A nanobody against arsenate reductase

Arsenate reductase, here from Pseudomonadota, is an enzyme that converts arsenate to arsenite. The binding site lay mainly along one helix, with neighboring loops and strands at its edges.

Target sequence: MLTIYHNPRCSKSRETLALTEAFAAQHGLELNVVDYQKTPLNRQQLAELHQVLQSEGAVSVTAMVRDNEDEFSALQLSNANDAQLLDALASHPKLLQRPIVRFNQRAAIGRPPELVKAILVAP

Starting nanobody sequence: QLQLQESGPGLVKPSETLSLTCTVSGGSVSNEDDIWSWIRQPPGKGLEWIGHIFFSGLTIYNPSLENRVTISVDTSKNQFSLKLSSVTAADTAVYYCARYHYSRDTVKRTLYRGQGTLVTVSS

Predicted structure:
């Protein structure tokens, strides 16, 4: 299962999509492209995504959150714990850092886009 | 209206480097919504993508070619280029430069392809 959580308005997301498409085409894989603002992840899905992100090293829930969004300040997230951050992500999809690529039980945040290459490896 | 024009030698000797330039007119190679690409079609075969380059300088190469291929951009001349080293007769093909244009509102992309230029690898 190959998935990218994508924002079409973000150049890093578009670059990462192209990397992921090239890998999918090379290996005959189906790529699931999710516009996470239109089809948001729920709380359980976000918690699972955080766990899968650990596959490439320690990744904080803070790394999954965009701190330059108005909601970040409005919800006072600078002092939030992991549970509160995951709750905020579920309620406010714009807060989700993107792009995120998941391949089976591995995931990476594509900032810079090249980082996803570490998980785009044939089994 | 954006135009793509391939240029370069039509005949290359084995073991030498194939070098092509794509001149972009009516638009900019620095546009972040575009991916600049090289594609080829060997005689009697389907299209084979060679690689992409983004406005950011990120390159993505076909793994079968990546040890021999370099794609670069010259923003001052509004051009992007292909170098393919150590060519053999198997590299004889029609070479196309191409533009993949992303809509910021969707994951849809549109392919615009140049006219193509035949490059023959022969003694």
């Amino acid at each position: 299962m190959l998935t990218i959580y994508h924002n079409p308005r973000c150049s890093k997301s578009r670059e990462t999509l192209a990397l992921t498409e090239a890998f999918a085409a090379q290996h005959g894989l189906e790529l699931n492209v999710v516009d996470y603002q239109k089809t948001p992840l729920n709380r359980q899905q976000l918690a699972e995504l955080h766990q899968v992100l650990q596959s490439e090293g320690a990744v904080s829930v803070t790394a999954m959150v965009r701190d330059n969004e108005d909601e970040f300040s409005a919800l006072q997230l600078s002092n939030a714990n992991d549970a509160q951050l995951l709750d905020a992500l579920a309620s406010h999809p714009k807060l989700l850092q993107r792009p995120i690529v998941r391949f089976n039980q591995r995931a990476a945040i594509g900032r810079p886009p090249e980082l996803v290459k570490a998980i785009l490896v044939a089994p | 209206q954006l135009q793509l024009q391939e240029s370069g030698p039509g005949l290359v000797k084995p073991s030498e480097t194939l070098s092509l330039t794509c001149t972009v007119s009516g638009g900019s190679v620095s546009n972040e919504d575009d991916i600049w690409s090289w594609i080829r079609q060997p005689p009697g075969k389907g299209l084979e993508w060679i690689g992409h380059i983004f406005f950011s300088g990120l390159t993505i190469y076909n793994p079968s070619l990546e040890n021999r291929v370099t794609i670069s951009v010259d923003t001052s001349k509004n051009q992007f280029s292909l170098k393919l080293s150590s060519v053999t007769a198997a590299d004889t093909a029609v070479y196309y430069c191409a533009r993949y244009h992303y809509s910021r509102d969707t994951v849809k992309r549109t392919l615009y392809r140049g006219q193509g230029t035949l490059v023959t690898v022969s003694s």

Residues are numbered sequentially along each chain, without an antibody numbering scheme, and all substitutions are in the binder. The structures and binding effects, however plausible, were computed rather than measured.

At the start, binder Glu32 and Asp33 in CDR1 met target Arg14. In CDR2, Phe54, Ser56, Leu58 and Ile60 together covered target Glu15, Ala18 and Leu19. In CDR3, Tyr102 rested against target Arg14, and Arg109 formed a salt bridge with target Glu21.

In the first round, Ile35→Arg + Phe54→Arg + Arg109→Lys greatly reduced predicted target engagement. No reliable pose emerged. Binder Phe54 had lain against target Glu15 and Ala18, with binder Ile35 grazing the alanine, so the new arginines may have put charge where a methyl group offered no compensation.

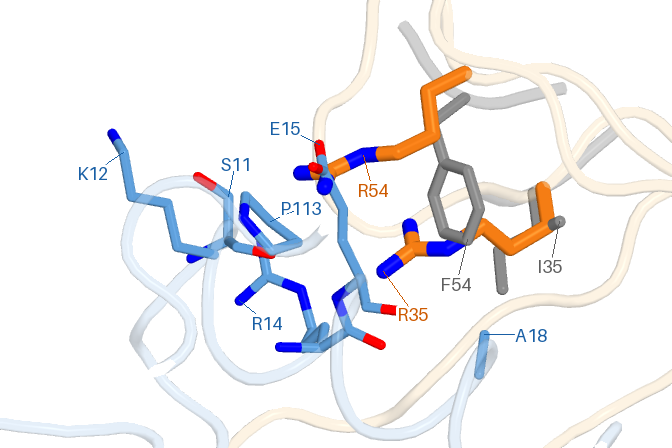
Phe54→Arg and Ile35→Arg laid onto the earlier pose near target Glu15 and Ala18, with old side chains gray, new ones orange and target residues blue. Throughout, dashed lines are the polar contacts of just the one model drawn; the description keeps to bonds found in a majority of the models.

After Glu32→Asn + Phe54→His + Phe55→Trp, the binder was predicted to bind far more loosely. It could not be placed with confidence. Histidine may have been too polar to replace Phe54, or tryptophan too bulky where binder Phe55 had touched target Ser11.

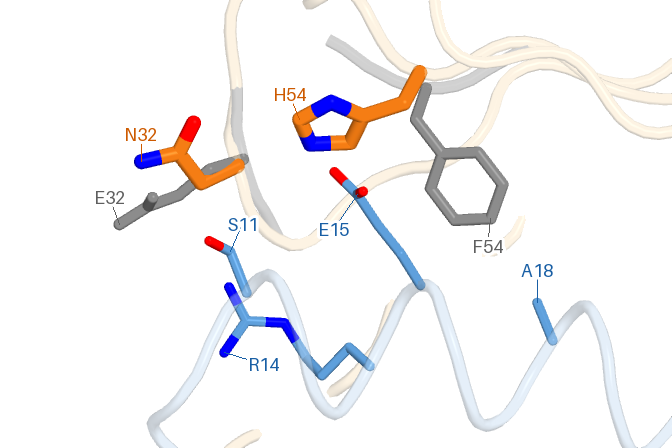
Phe54→His and Glu32→Asn on the earlier pose, near target Arg14, Glu15 and Ala18.

Asp33→Glu + Ser56→Arg + Thr59→Arg was a probable impairment in the model. The pose was uncertain, but longer side chains could have disturbed the salt bridge from binder Asp33 to target Arg14 and the hydrogen bond from binder Ser56 to target Glu15.

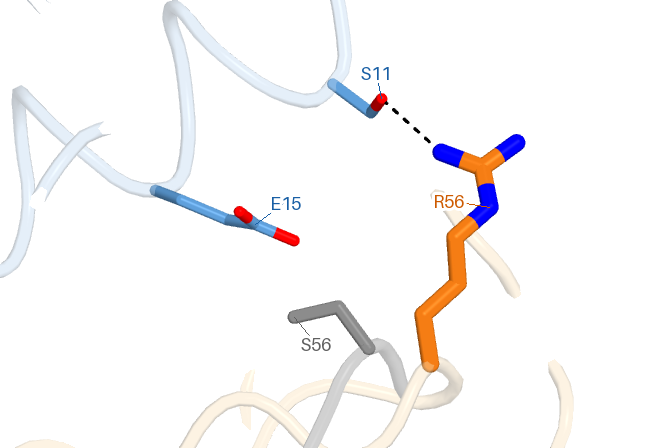
Ser56→Arg beside target Ser11 and Glu15.

The computed effect of Leu58→Phe + Ser103→Asp + Arg104→Glu on binding was detrimental. Binder Arg104 had touched target Arg9 and sat near the like charge of target Arg14, so an acid might have seemed suitable. Without a dependable pose, the loss went unexplained.

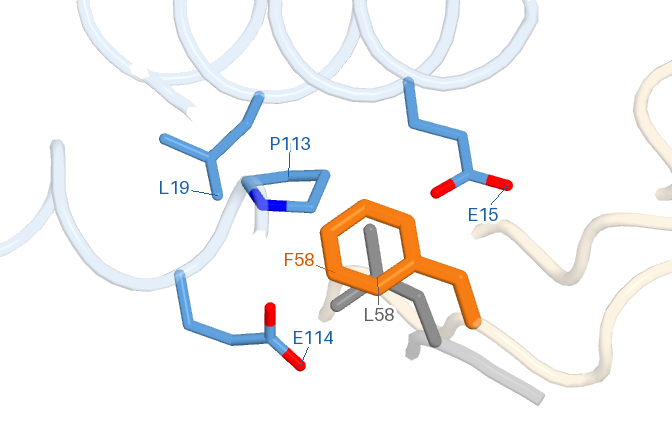
Leu58→Phe among target Glu15, Leu19, Pro113 and Glu114.

Ser56→Asn + Leu58→Phe + Thr59→Glu left predicted engagement comparable to the best design so far, still the starting one. Asparagine kept the hydrogen bond to target Glu15, and the new ring reached target Pro113. Binder Tyr102 gained contact with target Leu17 while binder Phe55 left target Ser11, changes that may have offset each other.

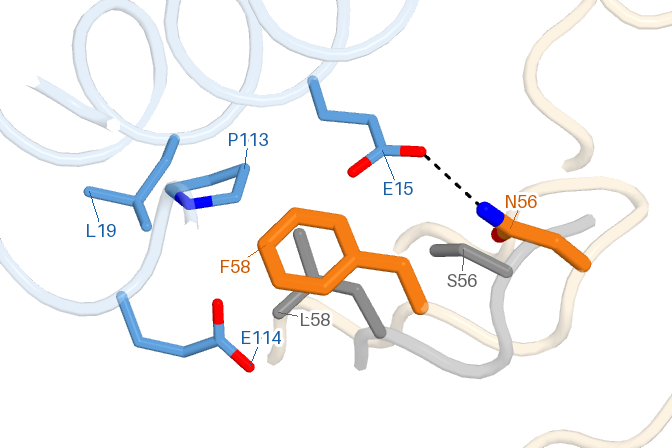
Leu58→Phe and Ser56→Asn near target Glu15, Pro113 and Glu114.

After Thr59→Asp + Arg104→Leu, the nanobody was expected to bind as before. Leucine still touched target Arg9 and removed the like charge near target Arg14, but the aspartate only brushed target Lys117, and binder Phe55 again left target Ser11. The starting design was retained.

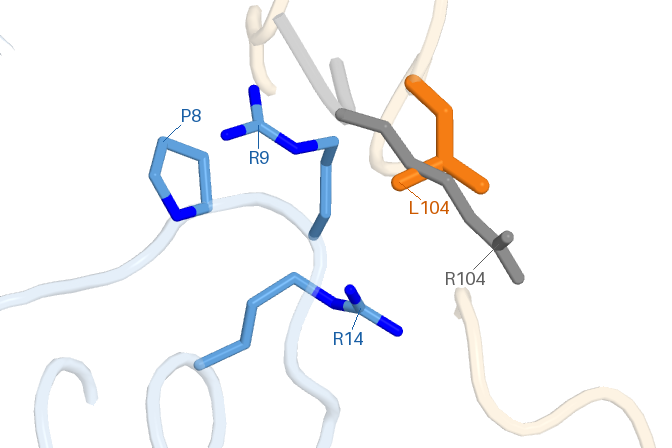
Arg104→Leu near target Pro8, Arg9 and Arg14.

Glu32→Asp + Phe54→Val + Phe55→Glu was modelled as a severe impairment. No convincing complex formed. Valine probably could not span the surface that Phe54 had covered, and the added acid may have been repelled by target Glu15.

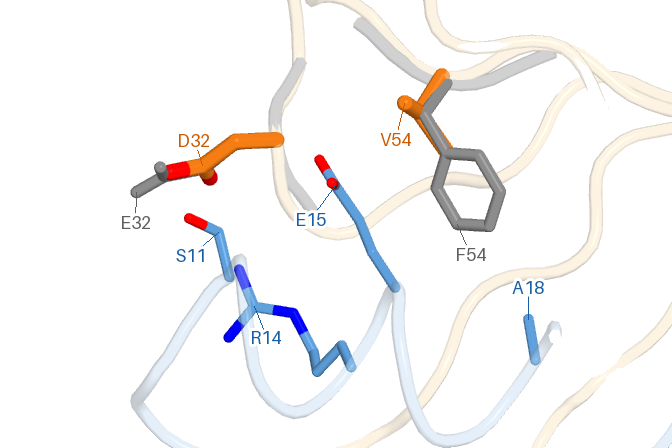
Phe54→Val and Glu32→Asp on the earlier pose, near target Arg14, Glu15 and Ala18.

The predicted effect of Phe54→Tyr + Ile60→Leu + Arg104→Lys was unfavorable. Although each substitution was conservative, the pose became uncertain. Binder Phe54 and Ile60 had both pressed on target Ala18, where an extra hydroxyl or a shifted branch may have fitted poorly.

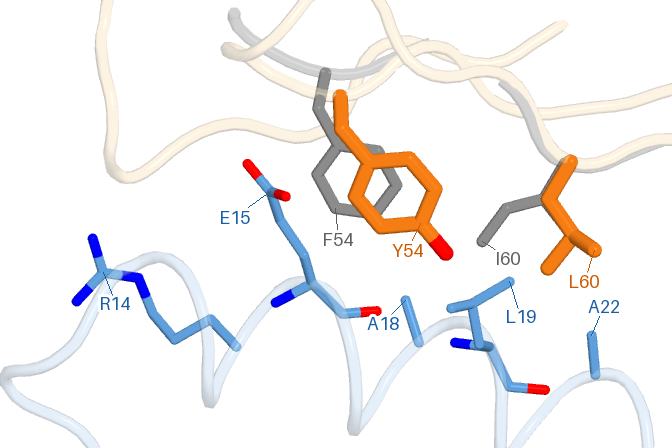
Ile60→Leu and Phe54→Tyr on the earlier pose, near target Glu15, Ala18 and Leu19.

Ile35→Val + Tyr102→Arg + Arg104→His sharply reduced computed engagement. The new contacts could not be established, but binder Tyr102 had rested on target Arg14, and an arginine in its place would plausibly have set two positive charges together.

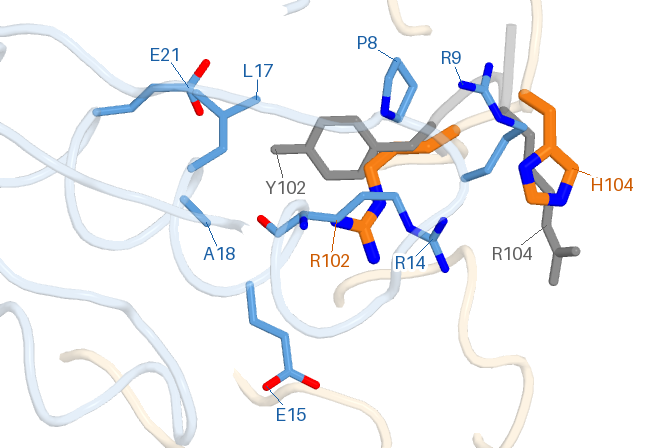
Tyr102→Arg and Arg104→His on the earlier pose, near target Arg9, Arg14 and Glu21.

After Ser56→Arg + Thr59→Tyr, binding was predicted to be looser. No trustworthy pose was found. Binder Thr59 had made no lasting contact, so suspicion fell on the arginine, perhaps too long to preserve serine's hydrogen bond to target Glu15 despite its complementary charge.

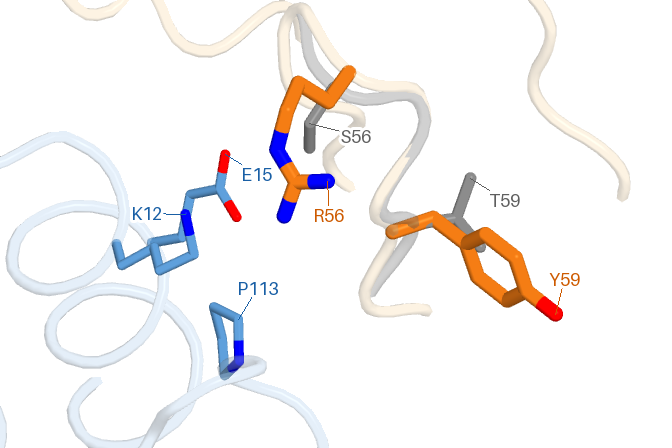
Ser56→Arg and Thr59→Tyr on the earlier pose, near target Lys12, Glu15 and Pro113.

Asp33→Tyr + Leu58→Phe was a large predicted improvement and gave the new best design so far. Binder position 33 traded its salt bridge with target Arg14 for packing against it, as aromatic rings often do with arginine. That arginine gained a salt bridge with binder Glu32 and contact with binder Phe54, while parting from binder Tyr102 and Arg104. Binder Phe58 reached target Pro113, as it had in an earlier neutral round. This pointed toward Tyr33 as the larger contributor, although neither substitution was tested alone.

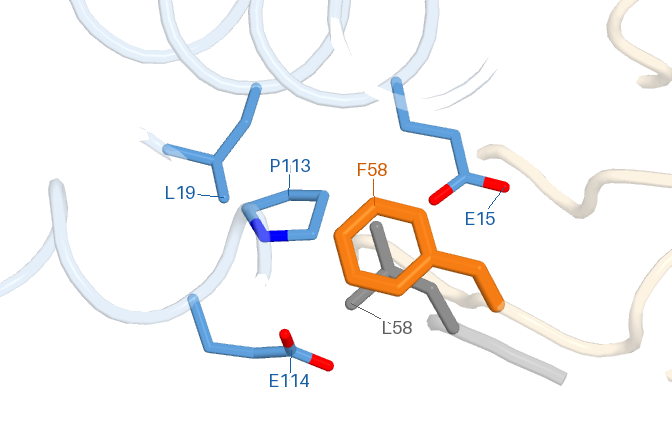
Leu58→Phe among target Glu15, Leu19, Pro113 and Glu114.

The computed effect of Phe54→Tyr + Ser103→Pro on this new design was strongly detrimental. The binder had no reliable placement. The hydroxyl may have crowded the ring's seat among target Arg14, Glu15 and Ala18, or proline may have distorted CDR3 near target Pro8.

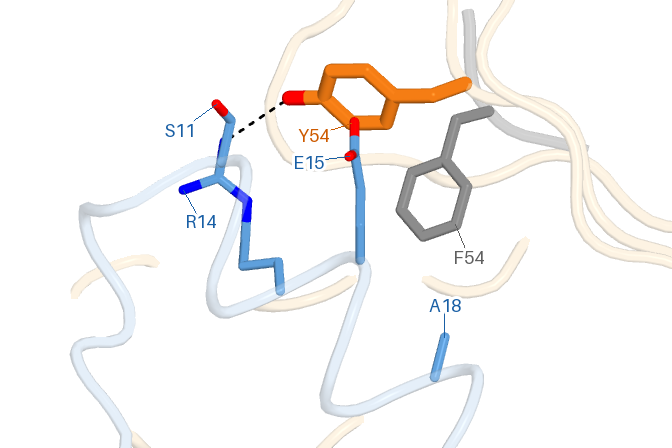
Phe54→Tyr on the earlier pose, near target Arg14, Glu15 and Ala18.

Glu32→Asp + Ile35→Tyr + Arg104→Glu improved predicted engagement, and all three were carried forward. Binder Tyr35 settled against target Ala18, which isoleucine had only grazed, and binder Tyr102 returned to target Arg14. Binder Asp32 kept the backbone hydrogen bond to that arginine but lacked the salt bridge, while target Arg9 lost a backbone hydrogen bond from binder position 104 and a salt bridge from binder Asp105. The added packing may have outweighed these polar losses.

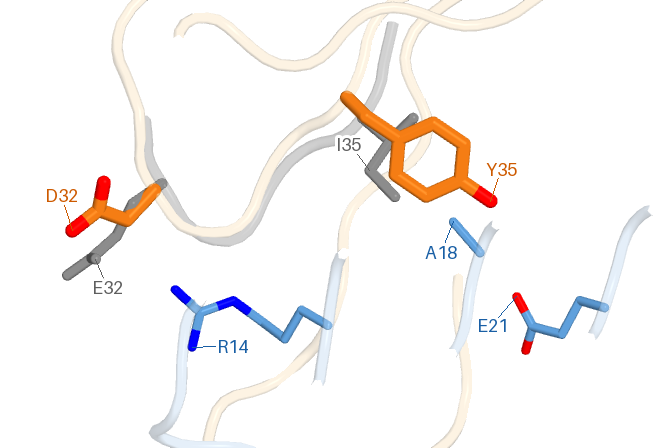
Glu32→Asp and Ile35→Tyr near target Arg14, Ala18 and Glu21.

After Tyr35→Ala + Glu104→Arg + Asp105→Glu, the binder was predicted to bind more tightly still, and it became the best design so far. Ala35 made no steady contact, the restored Arg104 only skimmed target Pro8 and Arg9, and Glu105 kept a backbone hydrogen bond to target Lys38. The gains lay elsewhere, as binder Tyr102 reached target Ala18 and binder Val107 reached target Asp35. The small alanine may have made room for Tyr102.

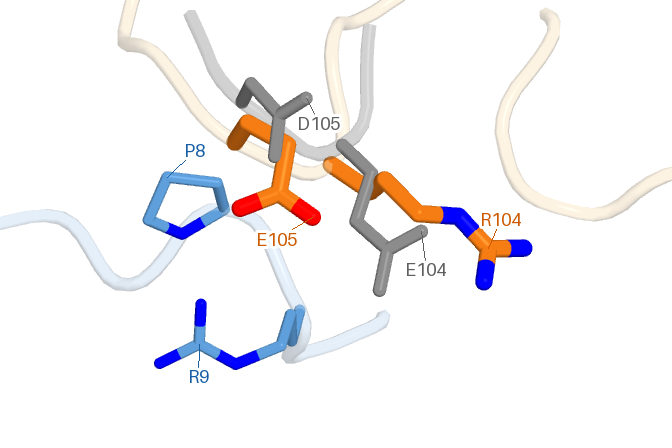
Asp105→Glu and Glu104→Arg with target Pro8 and Arg9.

Asp32→Met + Phe54→Asp + Ser56→His was a major impairment in the prediction. No credible pose remained. Methionine could not keep the salt bridge that binder Asp32 had by then formed with target Arg14, and the new aspartate likely faced the like charge of target Glu15, whose hydrogen bond from binder Ser56 was also at risk.

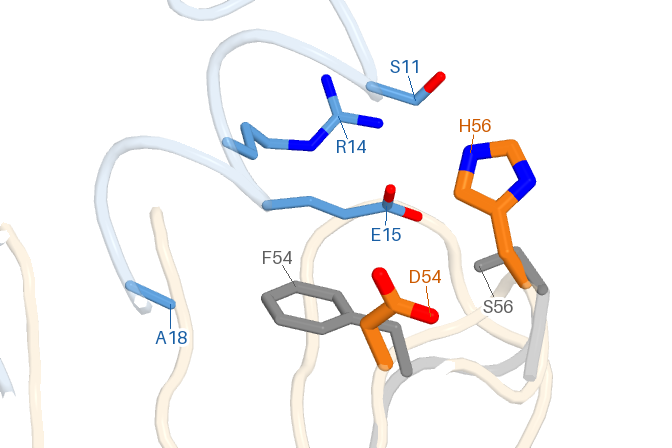
Phe54→Asp and Ser56→His on the earlier pose, near target Arg14, Glu15 and Ala18.

The modelled effect of Tyr33→Leu + Ile60→Leu on binding was detrimental. Binder Leu33 still touched target Arg14, but that arginine lost contact with binder Phe54 and again lay near binder Arg104. Binder Leu60 kept target Leu19 and lost target Ala18. Shape appeared to matter beyond hydrophobicity.

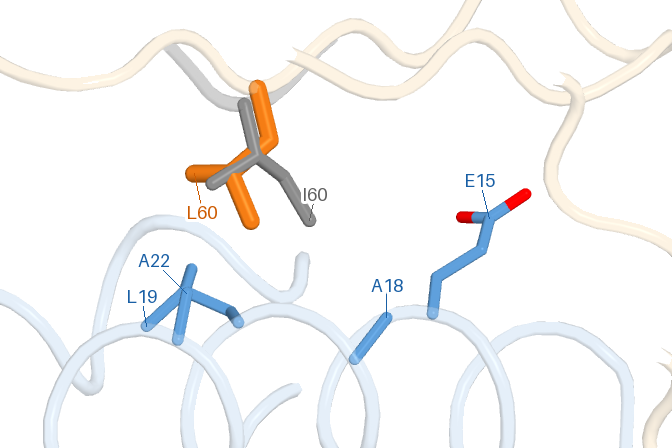
Ile60→Leu near target Ala18, Leu19 and Ala22.

The best design overall came from the fourteenth round and was predicted to bind far better than the start, from which it differed by Glu32→Asp + Asp33→Tyr + Ile35→Ala + Leu58→Phe + Asp105→Glu.

Final nanobody sequence: QLQLQESGPGLVKPSETLSLTCTVSGGSVSNDYDAWSWIRQPPGKGLEWIGHIFFSGFTIYNPSLENRVTISVDTSKNQFSLKLSSVTAADTAVYYCARYHYSRETVKRTLYRGQGTLVTVSS

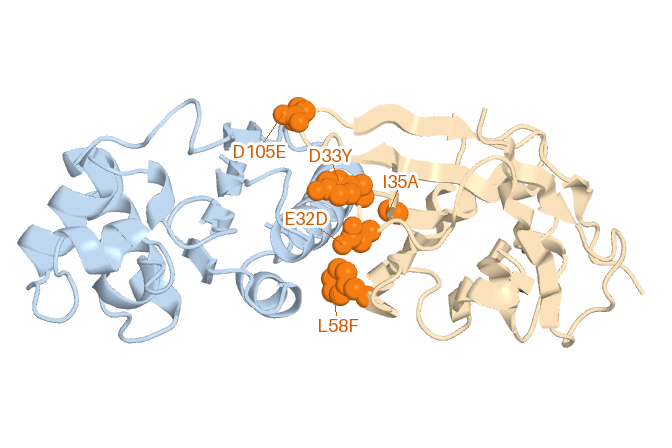
The final complex, with the target pale blue, the binder pale orange and side chains that differ from the start as orange spheres.

The predictions favored a binder that surrounded target Arg14 with aromatic rings, supplied by Tyr33, Phe54 and Tyr102, with an acid at position 32 to meet its charge. Along the same helix, they favored a compact hydrogen-bonding residue at binder position 56 for target Glu15, and hydrophobic cover over target Ala18 and Leu19 from binder Ile60, with Phe58 extending it to target Pro113. Binder Tyr102 and Arg109 provided polar partners for target Glu21. Binder position 35 needed no contact of its own, and position 104 accepted varied side chains.

Because substitutions always came in groups, the cautions are inferences. Every variant that replaced binder Phe54 fared worse, even with tyrosine. The predictions also disfavored variants with arginine or histidine at binder position 56, leucine at 60, or arginine at 35 or 102. On this charged helix, they generally preferred well-fitted rings to additional charges.